The target is a bacterial phosphatidylethanolamine-binding protein.

Target sequence: MEAMKISSPAFAHNQQIPSRYTCDGDDINPPLHIENIPAGTKSLALIVEDPDAPSGLWVHWLLWNIAPHQAEIGENSSPKEAMAGRNDFRRTAYGGPCPPSGSHRYIFRLFALDRLLPLAGGSSKQQLEAAMEGHVLGSAQLIGLYSRQ

Starting binder sequence: QVSPAEAYEMFQEILRSIDDRDKALAHLEHFYHYVKARVKLNPDNEEFYRVLREAEREIEELKQ

Predicted starting complex, target first:
């Protein structure tokens, strides 16, 4: 049985995110592919964050209640029924990599959940993590790198 | 794409929502670099320059 996987046709794991998906380009979410979703999954959640930010952690995108059969998320789009949370740009839309200096890691963390979350749109990462506690069936991550010129 | 009006709203929300001076500075510094990228990509749009200058001013005030 293969483990759950998240990948992108736009960049490989541990490779550079194209500038199109960053503050230096169109600032839109990259395309994402999802494979091997665990049996019993009722919803998916996605957390995109930069652990290398000067402030400690920078949240770029929060989604939950993604349909459990979602095989892909297209570029510049959100799954129709998903809820979006408030990121550190103070928005619910994806905010792209914009490291002030150096090369940062951008971690796309995918979670398979055994339920839909009763969590209102605009909720914080902290609220999302609290709502997921005890409900995670599996997880996967994709890491992209970005540095500015 | 974030518009100048949306960027200004982001700036205002940072000021309203973060009480800790050091966290506010870190957040505004990150925001400043984000708007600077918008200015670079939209050199004829003076509204982005205005947002950039306001963020710069607030960063300086918080450092005092």

All structures and effects on binding described here were predicted by a model, not measured in a laboratory.

## Variant 1: His30Leu

In the starting design, His30 on the binder's second helix packed against the target's Trp58 and hydrogen-bonded to the backbone of its Cys98. With His30Leu, the predicted hold on the target was looser.

Leucine kept the Trp58 contact, but its hydrocarbon side chain could not make the hydrogen bond. The binder's His27 also lost its bond to the backbone of target Asp88. Position 30 probably needed a polar group as well as bulk, and the starting design remained the running best.

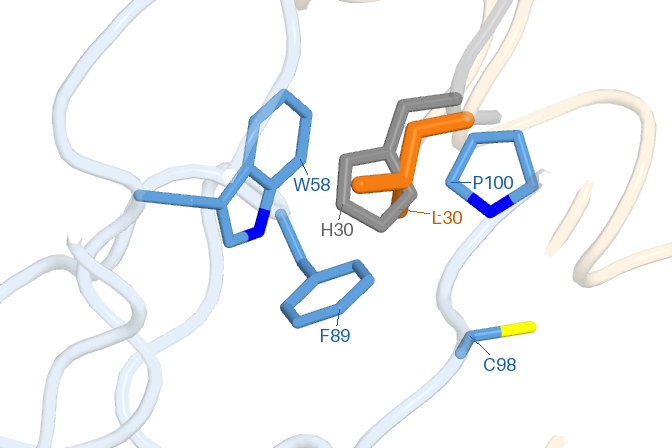
His30Leu near Trp58, Phe89, Cys98 and Pro100, with the old side chain in gray, the new one in orange and target residues in blue. Here and below, any dashes link polar atoms that lie close in one sampled model; the discussion ignores those that don't recur across predictions.

## Variant 2: His33Phe

One helical turn further along, the binder's His33 rested on the target's Pro100. For His33Phe, the predicted outcome was essentially no change in affinity.

Phenylalanine lay against the same proline, suggesting that either flat ring could serve there. Elsewhere, binder Ile18 picked up a contact with target Arg90, and binder His27 again lost its bond to target Asp88. The change was not kept.

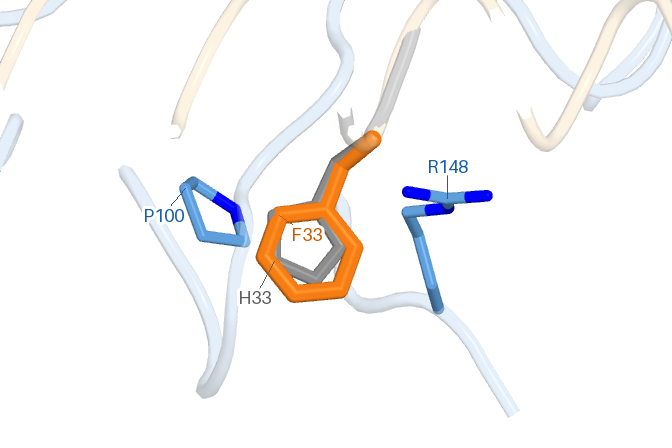
His33Phe beside the target's Pro100 and Arg148.

## Variant 3: Ala37Met

Ala37, also on the binder's second helix, set its methyl group against Cys23 in a target loop. Due to Ala37Met, the modelled interaction was undermined.

The model could not place this variant with confidence, so its contacts could not be read. A long side chain may have been hard to accommodate where the helix ran close to the loop. Alanine stayed.

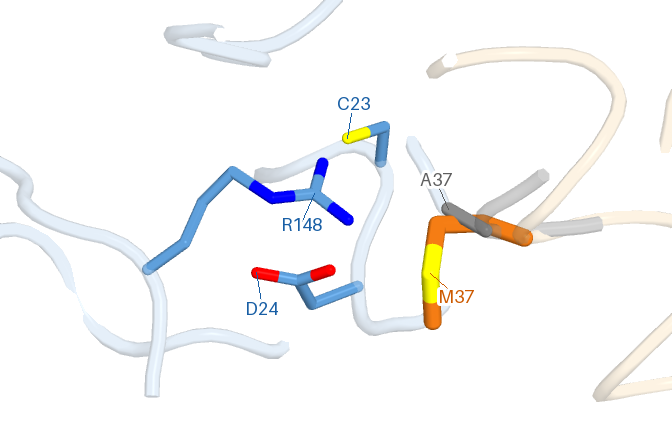
Ala37Met with the target's Cys23, Asp24 and Arg148.

## Variant 4: Phe31Tyr

Phe31 on the binder's second helix had no consistent contact with the target. With Phe31Tyr engineered in, the target was predicted to find the binder a tighter partner.

Tyr31 packed against the target's Phe89, and neighboring contacts rearranged. Binder Tyr34 gained a hydrogen bond to target Arg91, binder Glu13 formed a salt bridge with target Arg90, and binder Met10 traded its contact with Arg91 for one with Arg90. Binder His27 let go of target Asp88.

Tyrosine adds only a hydroxyl, and no hydrogen bond from that group to the target appeared. The gain may instead have come from a better seating of the ring and its neighbors. This variant became the running best.

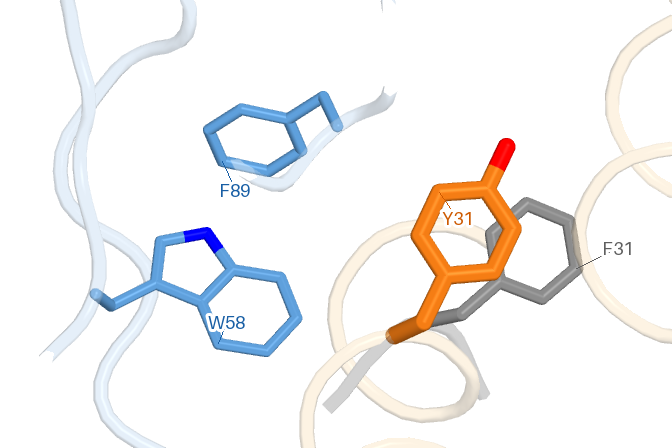
Phe31Tyr beside the target's Trp58 and Phe89.

## Variant 5: Ala26Phe

In the running best, Ala26 on the binder's second helix lay against the target's Pro54 and Ser55. The Ala26Phe variant seemed, in the model, to bind far less strongly than the running best.

No reliable binding arrangement emerged. An alanine that touches the target often marks a close approach, and a phenyl ring there probably pushed helix and loop apart. The change was dropped.

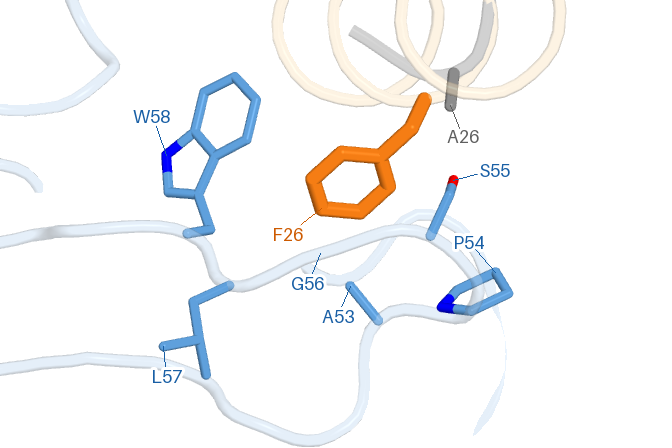
Ala26Phe against the target stretch from Ala53 to Trp58.

## Variant 6: Tyr31Lys

The binder's newly introduced Tyr31 packed on the target's Phe89. Changing it with Tyr31Lys made the predicted hold much looser.

Lysine touched target Trp58 and hydrogen-bonded to the backbone of Asp88, but it gave up Phe89 and brought a positive charge close to the target's Arg90. Binder Met10 also lost its contact with that arginine. Charge repulsion and the missing ring plausibly outweighed the new hydrogen bond, so tyrosine was retained.

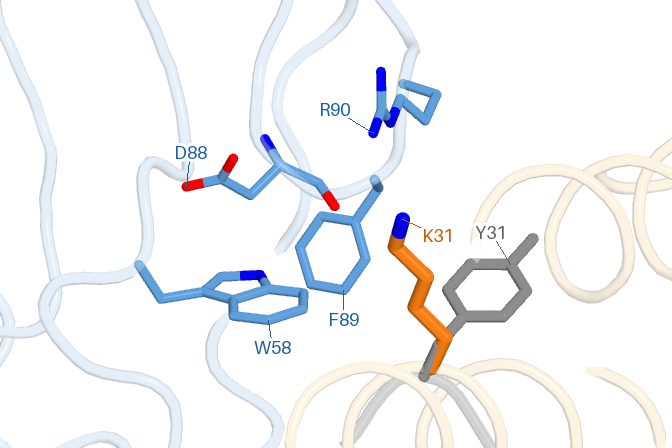
Tyr31Lys among the target's Trp58, Asp88, Phe89 and Arg90.

## Variant 7: His27Ala

His27 on the binder's second helix packed against the target's Ser55 and Trp58. The computed outcome for His27Ala was an affinity about equal to that of the running best.

Alanine only grazed those two residues, so the histidine's packing apparently contributed little. Cutting a side chain back in this way helps distinguish a residue that merely touches the target from one the interface depends on. The running best kept His27.

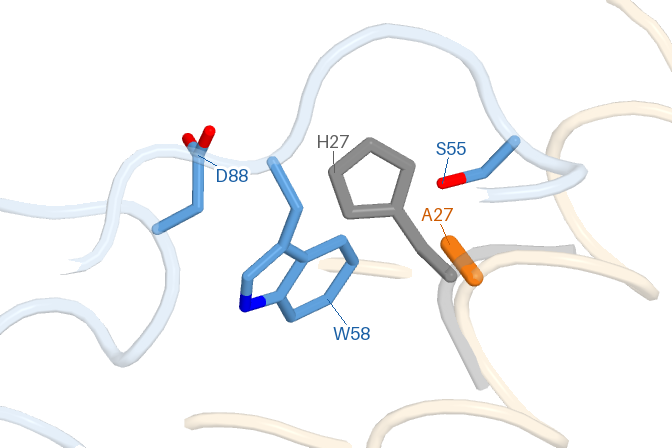
His27Ala near the target's Ser55, Trp58 and Asp88.

## Variant 8: Ala37Phe

Ala37Phe put an aromatic ring where the binder's alanine met the target's Cys23. The predicted interaction was severely undermined.

The model found no convincing placement for the binder. A rigid ring has few ways to bend away from an obstacle and probably did not fit against the loop. It was not carried forward.

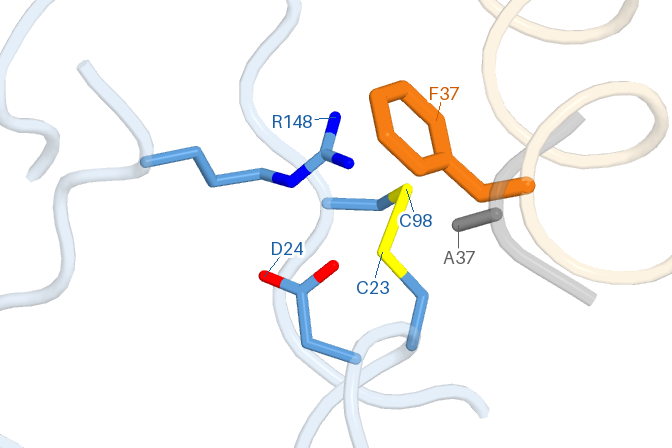
Ala37Phe with the target's Cys23, Asp24, Cys98 and Arg148.

## Variant 9: Ala37Trp

Ala37Trp replaced the same binder methyl group, next to target Cys23, with the largest standard side chain. The target was expected to find this variant a far looser partner.

Again the structure of the complex was uncertain. Tryptophan offers a broad surface for packing, but that helps only if there is room to receive it, and here there seemed to be none. The running best was unchanged.

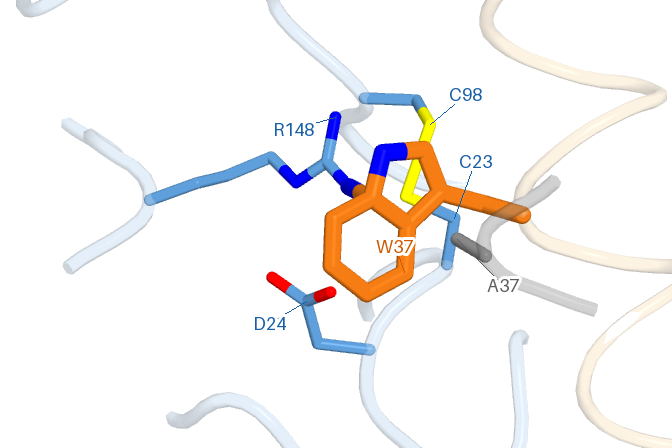
Ala37Trp beside the target's Cys23, Asp24, Cys98 and Arg148.

## Variant 10: Ala37Leu

Ala37Leu exchanged the binder's small contact with target Cys23 for a medium-sized, branched hydrocarbon. This variant appeared in the prediction to bind much less strongly than the running best.

It too lacked a dependable docked structure. Leucine is comfortable in helices, so crowding was a likelier cause than a weakened helix. Alanine was kept.

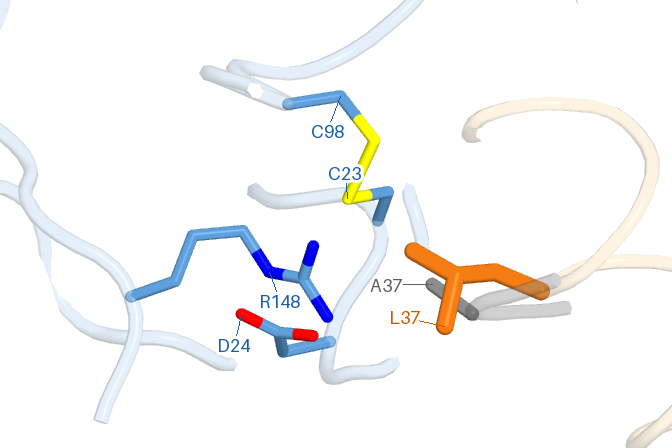
Ala37Leu near the target's Cys23, Asp24, Cys98 and Arg148.

## Variant 11: Ala37Gly

Ala37Gly removed the binder methyl group that touched target Cys23. The modelled hold on the target became far looser.

The binder could not be positioned confidently, and this time crowding could not be the reason. Glycine has no side chain to pack with and makes helices more flexible, either of which could have mattered. The position seemed to need a small side chain rather than none, and the change was discarded.

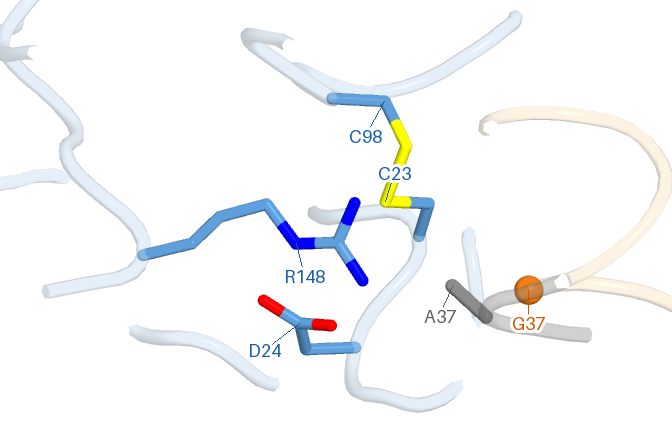
Ala37Gly with the target's Cys23, Asp24, Cys98 and Arg148.

## Variant 12: Met10Asp

Met10, on the binder's first helix, packed against the target's Phe89 and Arg90. For Met10Asp, the predicted outcome was a large gain of affinity.

Aspartate lost the Phe89 contact but still packed on Arg90 and now formed a salt bridge with it, while the bridge from binder Glu13 disappeared. Binder Phe11 and Ile14 also came to lie against Arg90, and binder Lys23 reached target Ser55.

Arginine has a charged tip and a hydrocarbon stem, so it can pair with an acid while nonpolar groups pack alongside. The short aspartate probably let the first helix exploit both features. This variant, carrying Met10Asp/Phe31Tyr, became the running best.

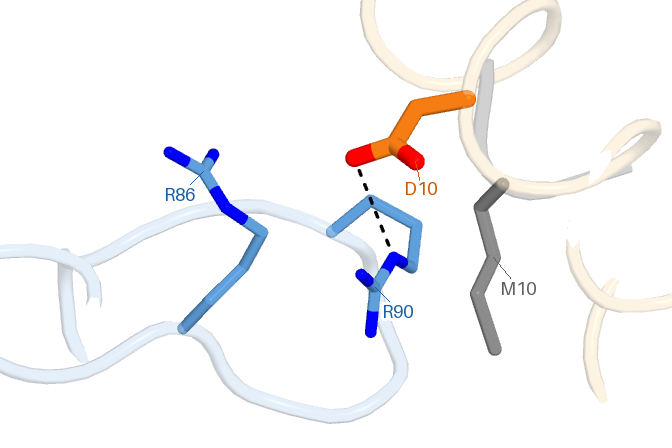
Met10Asp near the target's Arg86 and Arg90, with the old binder laid onto the new pose.

## Variant 13: Ala37Ile

In the new running best, binder Ala37 still sat against target Cys23. Due to Ala37Ile, the computed interaction was weakened.

Isoleucine kept Cys23 and reached the target's Arg148, and binder His33 gained a hydrogen bond to the backbone of target Pro99. However, binder Lys23, His30 and Leu41 lost their contacts with target Ser55, Ala53 and Gly25, respectively. Losses spread along the second helix suggested that it had been nudged aside to admit the extra bulk. Ala37 remained.

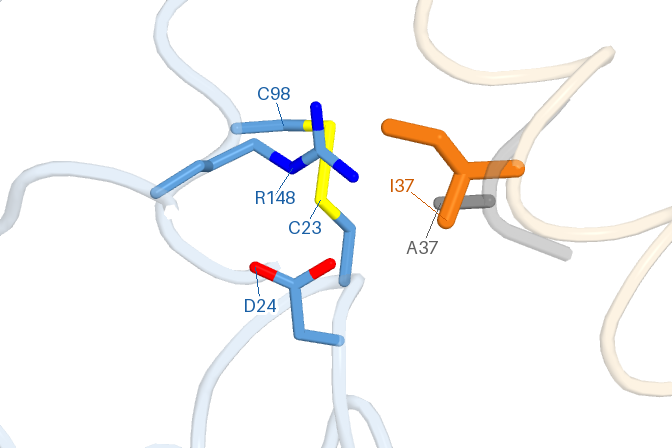
Ala37Ile among the target's Cys23, Asp24, Cys98 and Arg148.

## Variant 14: Tyr34Arg

Tyr34 on the binder's second helix packed against the target's Cys23, Phe89 and Cys98 and hydrogen-bonded to its Asp27 and Arg91. With Tyr34Arg, the target was predicted to find the binder a much looser partner.

Locally, arginine looked reasonable: it kept the packing partners, formed a salt bridge with target Asp27 and bonded to the backbone of target Gly96. But the bond to Arg91 was gone, and the binder shifted on the target. Its Asp10 switched from target Arg90 to Arg91, and its Phe11 lost Arg90 too. Tyrosine's rigid ring and hydroxyl probably held the binder in register in a way that a flexible, charged chain could not. The change was rejected.

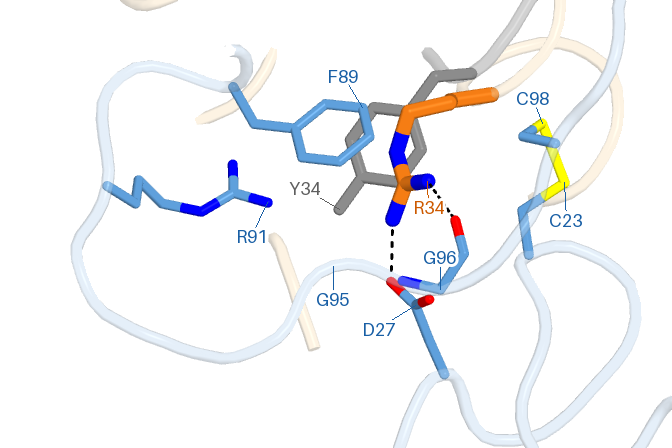
Tyr34Arg with the target's Cys23, Asp27, Phe89, Arg91, Gly95, Gly96 and Cys98.

## Variant 15: Ala7Gly

Ala7 on the binder's first helix only brushed the target's Phe89, Arg90 and Arg91. The Ala7Gly variant seemed, by prediction, to bind far less strongly than the running best.

Glycine still lay lightly against Phe89 and Arg90, and so small a local difference did not explain the result. Binder Tyr31, however, lost its packing on both Trp58 and Phe89 of the target. Glycine may have loosened the first helix and indirectly unsettled the second. Ala7 was retained.

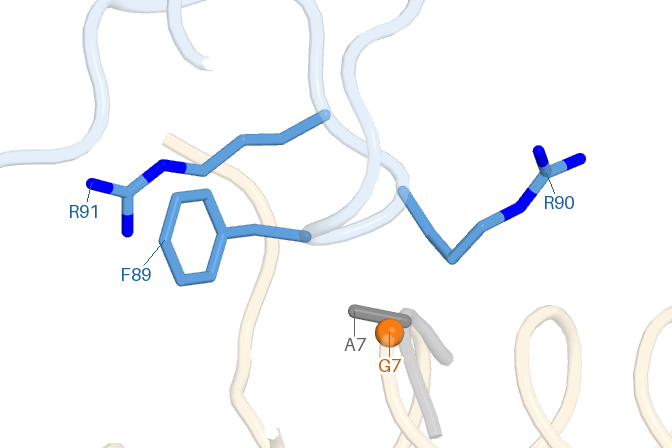
Ala7Gly near the target's Phe89, Arg90 and Arg91.

## Variant 16: Tyr31Leu

In the running best, binder Tyr31 packed against both Trp58 and Phe89 of the target. Tyr31Leu made the predicted hold far looser.

Leucine kept only Phe89. Binder Asp10 lost its salt bridge and Phe11 its packing with target Arg90, and binder Lys23 left target Ser55. Fresh contacts from binder Glu13 to target Arg90, and from binder His27 to target Asp88, evidently did not compensate. Being hydrophobic was apparently not enough here: tyrosine's shape and reach seemed to support the surrounding interface. Tyr31 stayed.

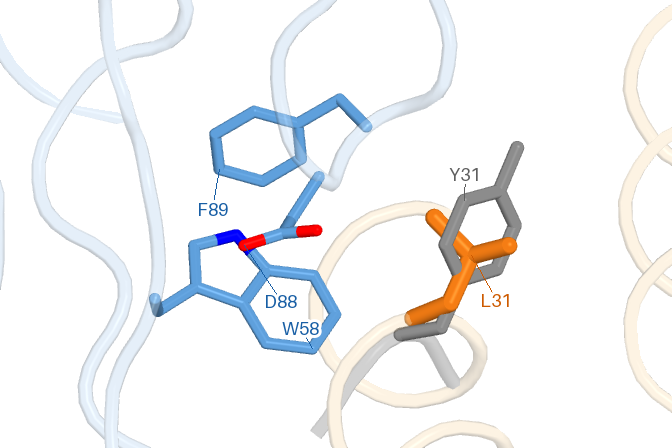
Tyr31Leu beside the target's Trp58, Asp88 and Phe89.

## The final design

The best design overall was Met10Asp/Phe31Tyr. It had a confidently modelled interface and was predicted to bind far more strongly than the starting design.

Final binder sequence: QVSPAEAYEDFQEILRSIDDRDKALAHLEHYYHYVKARVKLNPDNEEFYRVLREAEREIEELKQ

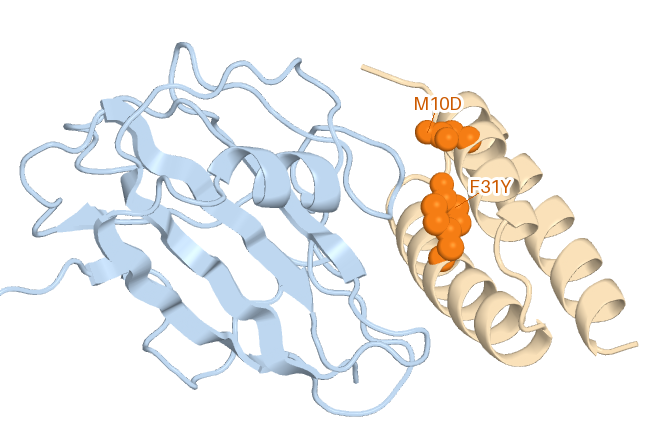
The whole final complex, with the target in pale blue, the binder in pale orange and the side chains changed by Met10Asp/Phe31Tyr as orange spheres.

## What this target wants from a binder

The predictions favored a binder whose first helix engaged the target's Arg90, with an acidic residue at position 10 and nonpolar Phe11 and Ile14 packed alongside.

On the second helix, they favored tyrosine at 31 against target Trp58 and Phe89, and tyrosine at 34 to combine packing on target Cys23, Phe89 and Cys98 with hydrogen bonds to Asp27 and Arg91. Histidine suited position 30, where it could both touch target Trp58 and bond to the Cys98 backbone. Binder Arg38 and Leu41 contacted the target loop around Cys23 to Gly25, though neither was varied. Positions 27 and 33 were more forgiving, tolerating alanine and phenylalanine, respectively.

Where the binder approached the target's loops closely, the predictions favored alanine: it did better than phenylalanine at 26 and than every replacement tried at 37. They argued against bulk at those two sites, glycine at 7 or 37, leucine at 30 or 31, arginine at 34, and a positive charge at 31 beside the target's Arg90.